# Fitting a nanobody to an antibiotic biosynthesis monooxygenase

How can a protein cover a surface where charged and oily side chains lie side by side? Burying hydrocarbon is favorable, but taking water away from a charge is costly unless a polar partner replaces it. This is the problem posed by a mostly helical site on our target, an antibiotic biosynthesis monooxygenase from Alphaproteobacteria.

Target sequence: MCRQWRGWTDPQSAEEYERIVRTEVIPEIEALSLPGFRHIDLMRRDRGDEVEFQTLMWFDSLDAIIAFTGDDYAVSHVPPAAQAVLKRYDARAVHYEVIDRRGQGR

Starting nanobody: QVQLVETGGGLVQPGGSLRLSCTASGFTFIYYNMYWVRQAPGKGLEWLSEISSIEGTTSYADSVKGRFTISRDNAKNTLYLQMNSLQPDDTAVYFCAKEPAFDYPPGLGALYWGQGTQVTVSS

Predicted structure:
């Protein structure tokens, strides 16, 4: 299972948002040691007039996602710290079942 | 590392006042909602008050509304609770708490808390 979420900043706020996520948000998630949580990718795409951030959180099952976010697991409650630097964001995270994964032997 | 240090507790007579302080470090204080909670002997945690990070909006539990005032000094990374008209049933350990840096399910205890400060209201 993959939980996808996106947020966008103005270019001048991108480094502050990245700092908060890398140094405050992700460490708190990791400290929970959630059963079935495997991996988090923090990704960035500069679009000129804004910067797009994406998190991909990888879980063993939907139950592991529900343990992280509750029964209404798609709802995103963005804390005020992130709202102060985000231009806009996904109100609902998107969830994917992994049906095929093909490594290239590297 | 998130650290919250409560001070200002002590022994006070009924009707008295105390001001609690909470010094915060290890996170960007101005970005987080902050709370006061307390635990009376042999009881669970009671939420008392909240102050928002952006607007400074305050809210209070009915048990303390009108008697307690939450405030913050973002320049000093400090949260305050002014407690007036104290009564014996206000006797508890008082904790300040920081909201989580991510959206976490309600009720999972994801708040960071300090070690607390003892308030004793007794004649």
């Amino acid at each position: 299972m993959c939980r996808q979420w996106r947020g966008w900043t103005d270019p001048q706020s991108a480094e502050e948002y990245e700092r908060i996520v890398r140094t405050e948000v992700i460490p708190e998630i990791e400290a929970l040691s959630l059963p079935g949580f495997r991996h988090i990718d923090l990704m960035r795409r500069d679009r000129g007039d804004e910067v797009e951030f994406q998190t991909l959180m990888w879980f063993d099952s939907l139950d592991a996602i529900i343990a992280f976010t509750g029964d209404d697991y798609a709802v995103s409650h963005v804390p005020p710290a992130a709202q102060a630097v985000l231009k806009r964001y996904d109100a609902r995270a998107v969830h994917y079942e992994v049906i095929d994964r093909r490594g290239q032997g590297r | 590392q998130v650290q919250l240090v409560e001070t200002g507790g002590g022994l006070v007579q009924p009707g008295g006042s105390l001001r609690l302080s909470c010094t915060a470090s290890g996170f960007t204080f101005i970005y987080y909602n902050m709370y006061w909670v307390r635990q009376a002997p042999g009881k669970g945690l009671e939420w008392l008050s909240e102050i928002s990070s952006i607007e400074g909006t305050t809210s209070y539990a009915d048990s303390v509304k009108g008697r307690f005032t939450i405030s913050r000094d973002n320049a000093k990374n400090t949260l305050y609770l002014q407690m007036n008209s104290l009564q014996p049933d206000d006797t508890a350990v008082y904790f300040c708490a920081k909201e989580p840096a991510f959206d976490y399910p309600p009720g999972l205890g994801a708040l960071y808390w300090g070690q607390g400060t003892q308030v004793t209201v007794s004649s």

All structures and binding effects here are computed, and none has been measured. Numbering is sequential along each chain, not by an antibody scheme, and residues belong to the binder unless assigned to the target.

The nanobody meets the site mainly through its CDR1 and CDR3 loops. Each step modifies the baseline, the best design so far, and is compared with it.

## Step 1: p.Ala101Arg and p.Ala110Met

In CDR3, Ala101 lies against target Val25 and Glu28, with a backbone hydrogen bond to the latter. Ala110 has no lasting contact. Which bin fits this pair: stronger predicted binder, weaker, or no change?

Prediction: Weaker binder, so the starting design stays. The variant cannot be placed reliably. Arginine could complement the glutamate's charge, but may be too long for this spot.

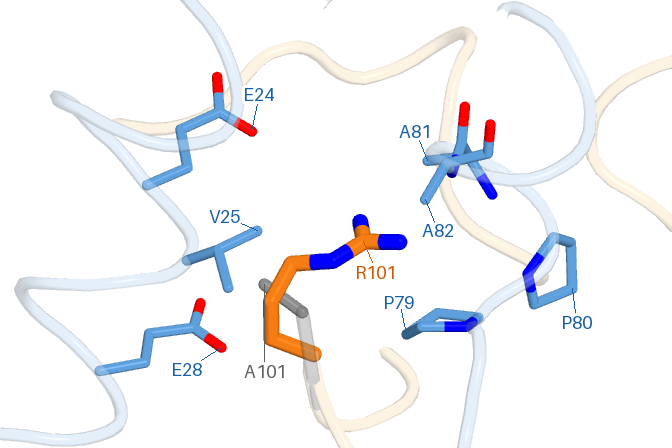
Close-up of p.Ala101Arg, with the old side chain gray, the new one orange, and target residues including Val25 and Glu28 blue. Here and below, any dashes link polar atoms that lie close in one sampled model; only those that persist from model to model count as bonds in the text.

## Step 2: p.Gly26Tyr and p.Ala101Asn

Gly26 in CDR1 has no regular partner, while Ala101 meets target Val25 and Glu28. Do these substitutions bring stronger predicted binding than the baseline's?

Prediction: Yes, far stronger, and both are carried forward. Asn101 hydrogen-bonds to target Glu28 and rests against target Pro79, while Tyr26 only grazes target Glu24. Phe102 gains target Val25 and Pro79, Tyr32 trades target Glu24 for Pro80, and Tyr31 loses a backbone hydrogen bond to target Ala81. A compact amide plausibly suits the carboxylate, though the two substitutions' effects cannot be separated.

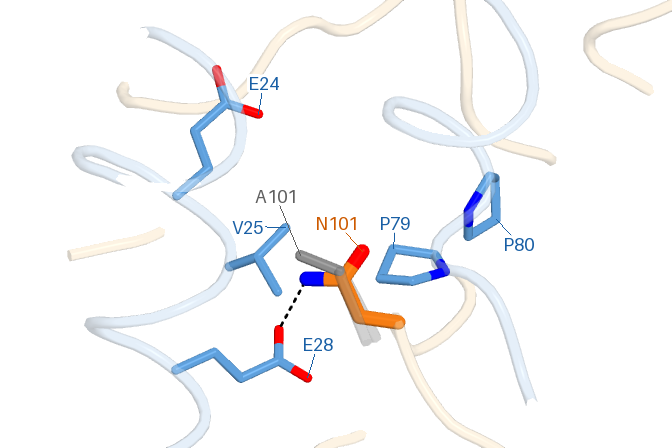
The p.Ala101Asn substitution beside target Val25, Glu28 and Pro79.

## Step 3: p.Tyr26Gly, p.Asn101Leu and p.Leu108Ser

Tyr26 brushes target Glu24, Asn101 bonds to target Glu28, and Leu108 in CDR3 touches target Leu34. Would this variant hurt the binder's modelled grip?

Prediction: Yes, severely, and no dependable arrangement emerges. Leucine is close to asparagine in size, but its side chain cannot hydrogen-bond, which may contribute.

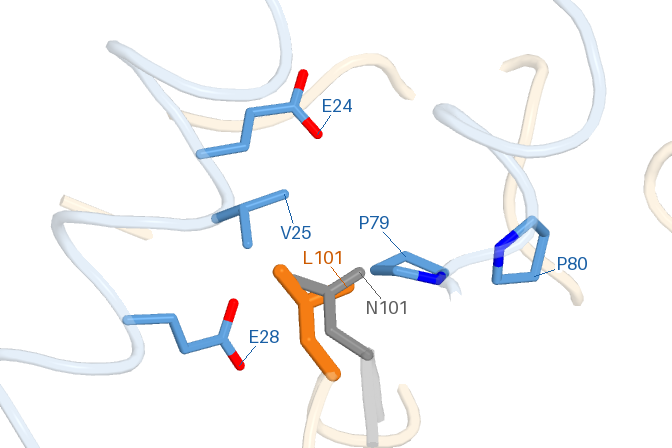
The p.Asn101Leu substitution beside target Val25, Glu28 and Pro79.

## Step 4: p.Phe102Val, p.Tyr104Val and p.Leu108Ile

In CDR3, Phe102 nestles among target Val25, Ile29, Phe68, His77 and Pro79. Tyr104 covers target Leu32 and Phe68 and hydrogen-bonds to target Glu28, and Leu108 meets target Leu34. Is the predicted binder stronger, weaker, or unchanged?

Prediction: Weaker. Val102 touches target Ile29, Leu32 and Phe68, Val104 keeps only target Leu32, and Ile108 has no stable contact. Neighboring contacts shift too, with Pro105 leaving target Phe68. Valines are hydrophobic, but probably too short to cover this patch as the rings do.

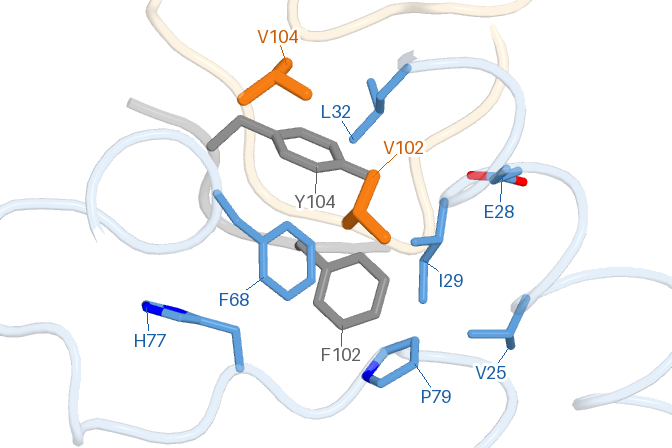
The p.Phe102Val and p.Tyr104Val substitutions near target Ile29, Leu32 and Phe68.

## Step 5: p.Phe102Met and p.Leu108Phe

Phe102 occupies the hydrophobic patch around target Ile29 and Phe68, and Leu108 touches target Leu34. Does this pair strengthen predicted binding?

Prediction: No, binding weakens greatly, and the complex is poorly defined. Flexible methionine may be a poor replacement for a flat ring, or the added ring at 108 may crowd the loop.

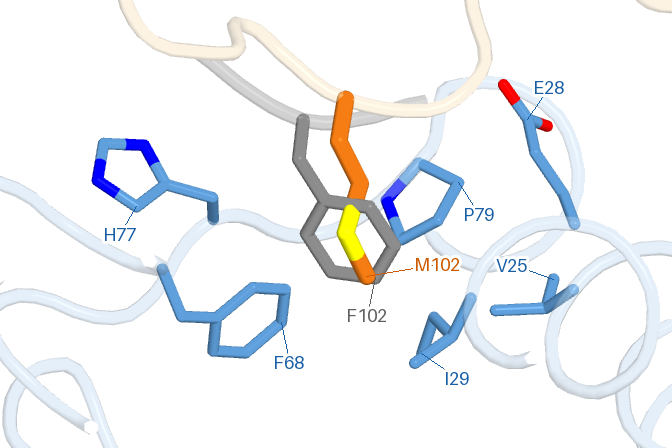
The p.Phe102Met substitution among target Val25, Ile29, Phe68 and Pro79.

## Step 6: p.Tyr26His, p.Tyr32Val and p.Pro105Ser

In CDR1, Tyr26 skims target Glu24 and Tyr32 leans on target Pro80 and Ala81. Pro105 in CDR3 lies along target Phe68, Thr69 and Gly70. Would these substitutions loosen the modelled hold?

Prediction: Yes, by a wide margin. The new contacts are uncertain, but valine may fall short of the tyrosine's partners, and serine may relax a loop that proline stiffens.

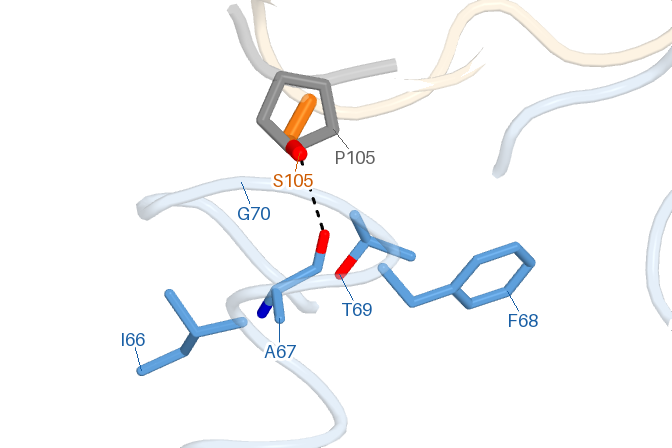
The p.Pro105Ser substitution alongside target Phe68, Thr69 and Gly70.

## Step 7: p.Thr28Arg and p.Tyr104Met

Thr28 in CDR1 hydrogen-bonds to target Arg19 and Glu24. Tyr104 engages target Glu28, Leu32 and Phe68. Where does this variant belong: stronger predicted binder, weaker, or no change?

Prediction: Much weaker binder, with no trustworthy placement. The new arginine could repel target Arg19, while methionine lacks both the ring and the hydroxyl of tyrosine.

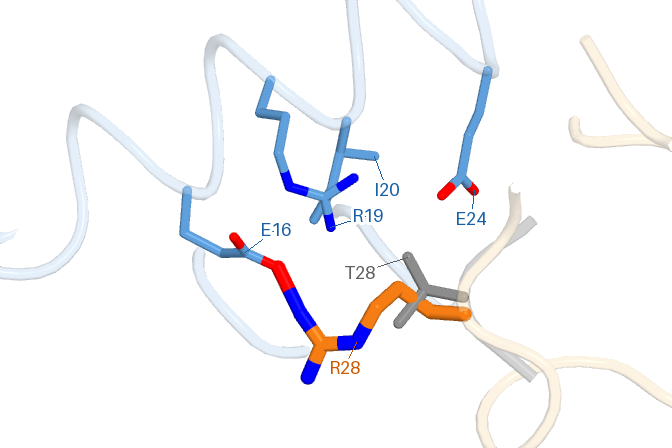
The p.Thr28Arg substitution near target Arg19 and Glu24.

## Step 8: p.Thr28Glu, p.Tyr31Ile and p.Leu108Val

Thr28 links target Arg19 and Glu24, and Tyr31, also in CDR1, covers target Ile20, Ala81 and Ala84. Leu108 meets target Leu34. Is binding expected to surpass the baseline's?

Prediction: No, it falls sharply, and the geometry is unresolved. A small hydroxyl can serve both a positive and a negative partner, whereas glutamate may repel target Glu24. Losing the Tyr31 ring could also matter.

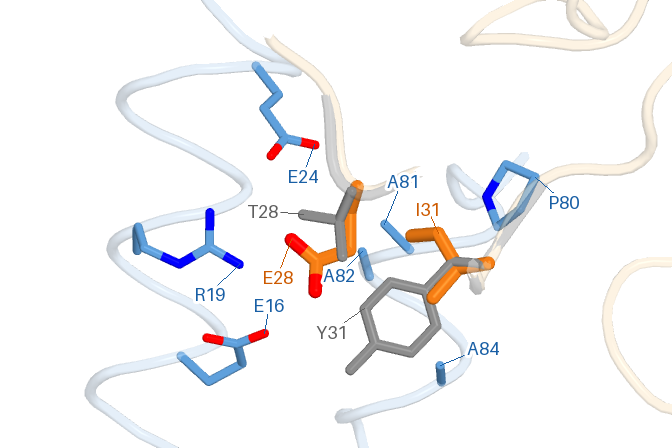
The p.Tyr31Ile and p.Thr28Glu substitutions, overlaid on the earlier pose, near target Arg19, Glu24 and Ala81.

## Step 9: p.Tyr32Lys, p.Asn101Asp and p.Tyr104Asn

Tyr32 contacts target Pro80 and Ala81. Asn101 and Tyr104 both hydrogen-bond to target Glu28, and Tyr104 also covers target Leu32 and Phe68. Would this variant hurt the computed grip?

Prediction: Yes, badly, leaving no clear binding mode. Aspartate probably sets a negative charge against target Glu28, and both tyrosine replacements give up hydrophobic surface.

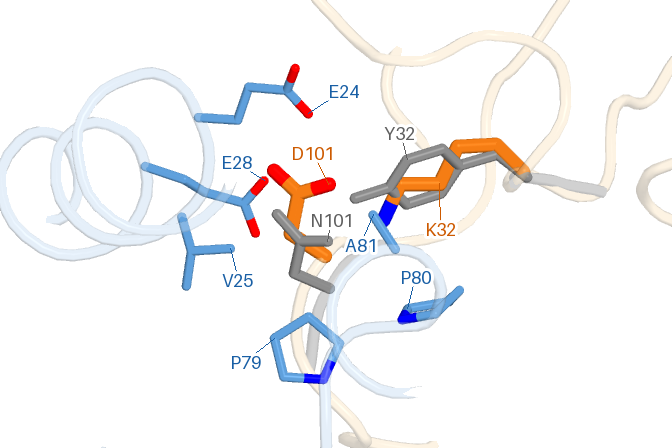
The p.Asn101Asp and p.Tyr32Lys substitutions, overlaid on the earlier pose, near target Glu28, Pro80 and Ala81.

## Step 10: p.Thr28Gln, p.Tyr31Gly and p.Phe102Tyr

Thr28 bonds to target Arg19 and Glu24, Tyr31 spans target Ile20, Ala81 and Ala84, and Phe102 sits in the hydrophobic patch. Is predicted binding stronger, weaker, or the same?

Prediction: Far weaker, and the binder's position is uncertain. Glycine removes an entire side chain, glutamine may overshoot threonine's partners, and a hydroxyl at 102 may be costly to bury.

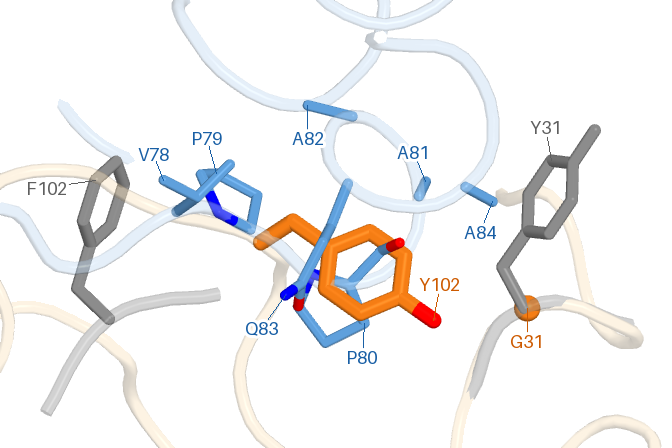
The p.Phe102Tyr and p.Tyr31Gly substitutions, overlaid on the earlier pose, near target Pro79, Ala81 and Ala84.

## Step 11: p.Phe27Asn, p.Tyr31Lys and p.Asn101His

Phe27 in CDR1 makes glancing contact with target Glu24. Tyr31 rests on target Ile20, Ala81 and Ala84, and Asn101 fits against target Glu28 and Pro79. Does this trio improve predicted binding?

Prediction: No, it weakens binding substantially, and no interface can be read with confidence. Histidine may be too bulky at 101, and removing two aromatic rings may unsettle CDR1.

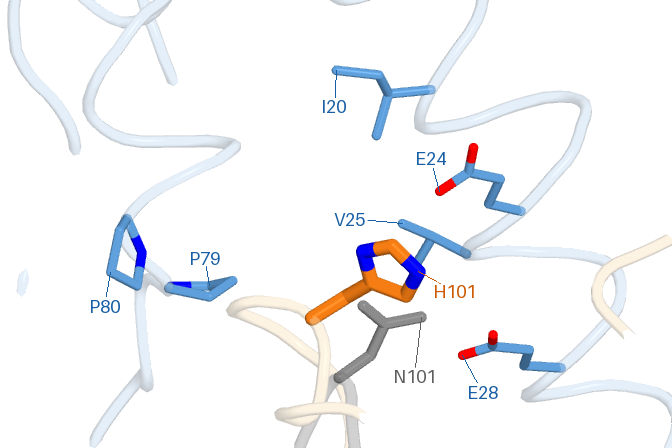
The p.Asn101His substitution beside target Val25, Glu28 and Pro79.

## Step 12: p.Phe27Lys, p.Pro100Ile and p.Pro105Phe

Phe27 just reaches target Glu24, and Pro100 in CDR3 grazes target Pro80. Pro105 follows target Phe68 through Gly70. Would the modelled grip suffer?

Prediction: Yes, heavily, and the variant finds no convincing fit. Proline restricts the backbone, so replacing two may cost CDR3 its shape, though the lysine could share the blame.

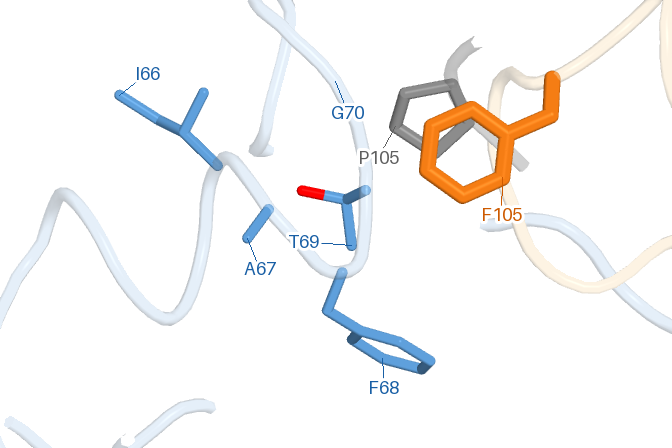
The p.Pro105Phe substitution alongside target Phe68, Thr69 and Gly70.

## Step 13: p.Leu108Pro and p.Leu111Glu

Both leucines lie in CDR3. Leu108 touches target Leu34, while Leu111 has no consistent partner. Which bin applies: stronger predicted binder, weaker, or no change?

Prediction: Much weaker binder. Neither new residue holds a target contact. Asp103 leaves target His77, Tyr104 loses its bond to target Glu28, and Pro105 leaves target Phe68, although Tyr31, Tyr32 and Phe102 gain contacts. These shifts do not readily explain so large a drop; altered loop stability is one possibility.

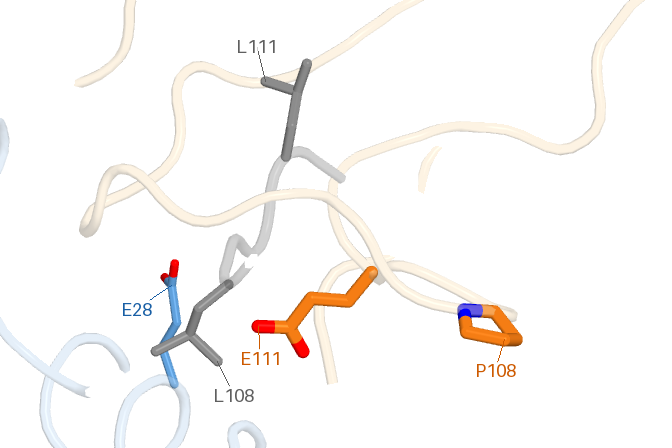
The p.Leu108Pro and p.Leu111Glu substitutions with target Glu28, the old binder overlaid on the new pose.

## Step 14: p.Tyr32Glu and p.Phe102Asn

Tyr32 sits against target Pro80 and Ala81, and Phe102 against the patch around target Val25, Ile29 and Phe68. Do these replacements tighten predicted binding?

Prediction: No, it becomes far weaker, with no settled orientation. Both put polar groups where rings meet largely nonpolar surface, which probably offers little to repay the loss of water.

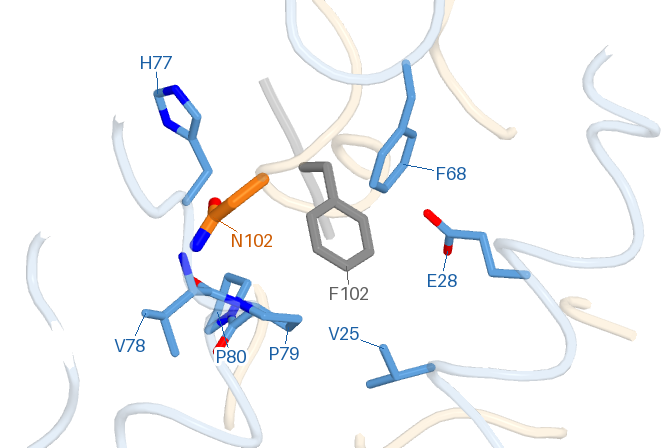
The p.Phe102Asn substitution, overlaid on the earlier pose, among target Val25, Phe68 and Pro79.

## Step 15: p.Thr28Arg, p.Asn101Ile and p.Phe102Met

Thr28 bonds to target Arg19 and Glu24, Asn101 bonds to target Glu28, and Phe102 covers the adjacent hydrophobic patch. Would this variant hurt the expected hold?

Prediction: Yes, greatly, and its contacts cannot be assigned. Lost hydrogen bonds and poorer packing are plausible causes. Arg28 and Met102 also appear in earlier setbacks, but never alone.

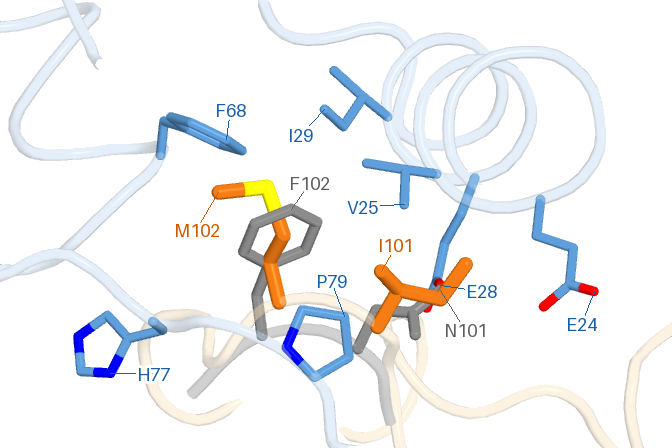
The p.Asn101Ile and p.Phe102Met substitutions near target Glu28, Ile29 and Phe68.

## Step 16: p.Phe29Leu, p.Leu108Ser and p.Tyr112Arg

Phe29 in CDR1 has no persistent target contact. In CDR3, Leu108 meets target Leu34 and Tyr112 lies against target Glu28. Is the predicted binder stronger, weaker, or unchanged?

Prediction: Stronger, and all three substitutions join the baseline. Arg112 forms a salt bridge with target Glu28, while Leu29 and Ser108 make no lasting contact. Tyr104 loses its bond to that glutamate but reaches target Leu34. Phe102 gains target Glu28 and Pro106 gains target Thr69, as Asp103 and Pro105 release target His77 and Phe68, respectively.

Charge pairing is a likely reason for the gain, though it is not tested alone. Ser108, also present in step 3, is evidently tolerated in this combination.

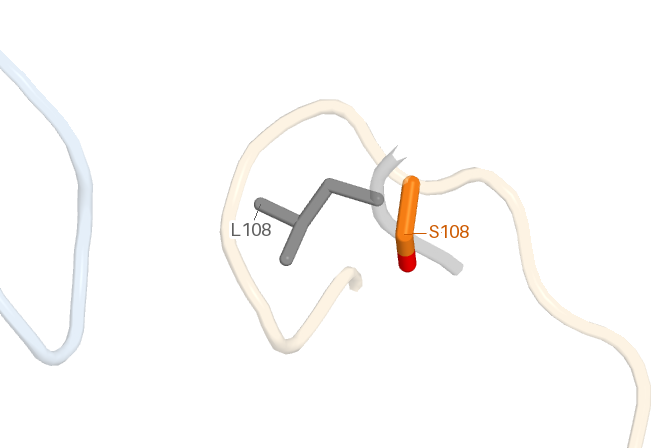
The p.Leu108Ser substitution, with the old binder overlaid on the new pose and no target residue near enough to draw.

## Step 17: p.Tyr31Trp and p.Asn101Asp

Tyr31 now hydrogen-bonds to target Glu16 while covering target Ile20, Ala81 and Ala84. Asn101 still bonds to target Glu28. Does this pair bring stronger predicted binding than the baseline's?

Prediction: No, binding weakens drastically, and the modelled complex is unreliable. As in step 9, aspartate may repel target Glu28. Tryptophan also adds bulk and lacks tyrosine's hydroxyl.

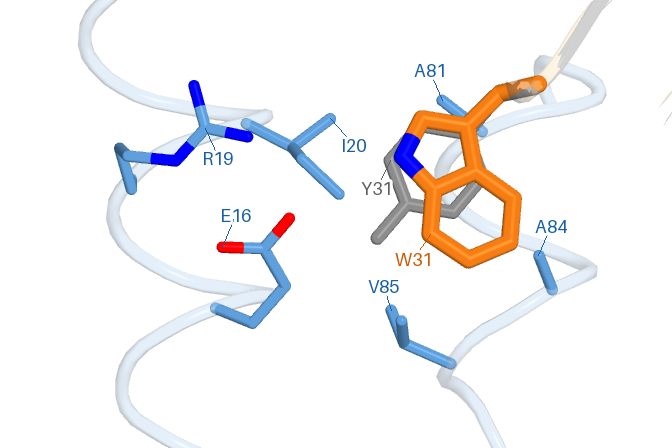
The p.Tyr31Trp substitution, overlaid on the earlier pose, near target Glu16, Ile20, Ala81 and Ala84.

## What this target wants from a binder

The best design comes from step 16 and is predicted to bind far better than the start, with a confidently modelled interface. It carries p.Gly26Tyr, p.Phe29Leu, p.Ala101Asn, p.Leu108Ser and p.Tyr112Arg.

Final sequence: QVQLVETGGGLVQPGGSLRLSCTASYFTLIYYNMYWVRQAPGKGLEWLSEISSIEGTTSYADSVKGRFTISRDNAKNTLYLQMNSLQPDDTAVYFCAKEPNFDYPPGSGALRWGQGTQVTVSS

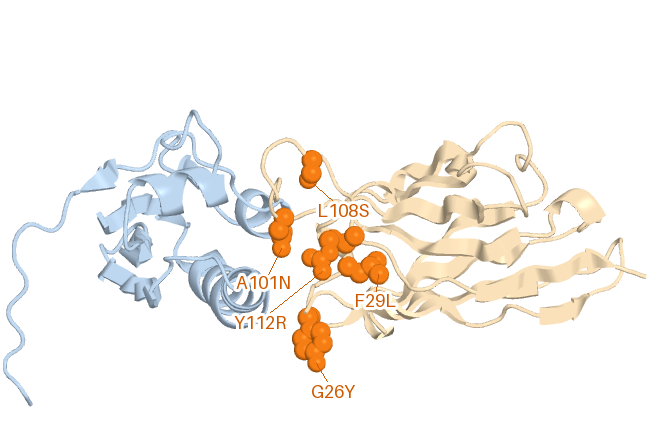
The whole final complex, with the target pale blue, the binder pale orange, and side chains that differ from the start as orange spheres.

Because substitutions always come in groups here, preferences at single positions are inferences. Around target Glu28, the predictions favor a compact, neutral hydrogen-bond donor at 101 and a positive charge at 112, supplied by asparagine and arginine. They favor aromatic Phe102 and Tyr104 over the hydrophobic surface of target Val25, Ile29, Leu32, Leu34, Phe68 and Pro79. Elsewhere in CDR3, Glu99 meets target Pro80, and Pro106 meets target Thr69 and Gly70.

In CDR1, they favor small, polar Thr28 between target Arg19 and Glu24. Tyr31 offers a hydrogen bond to target Glu16 and a ring to target Ile20, Ala81 and Ala84, while Tyr32 covers target Pro80 and Ala81.

The predictions disfavor combinations that put a charge at 28, place an acidic or bulky residue at 101, replace the rings at 31, 32, 102 or 104, or disturb the CDR3 prolines.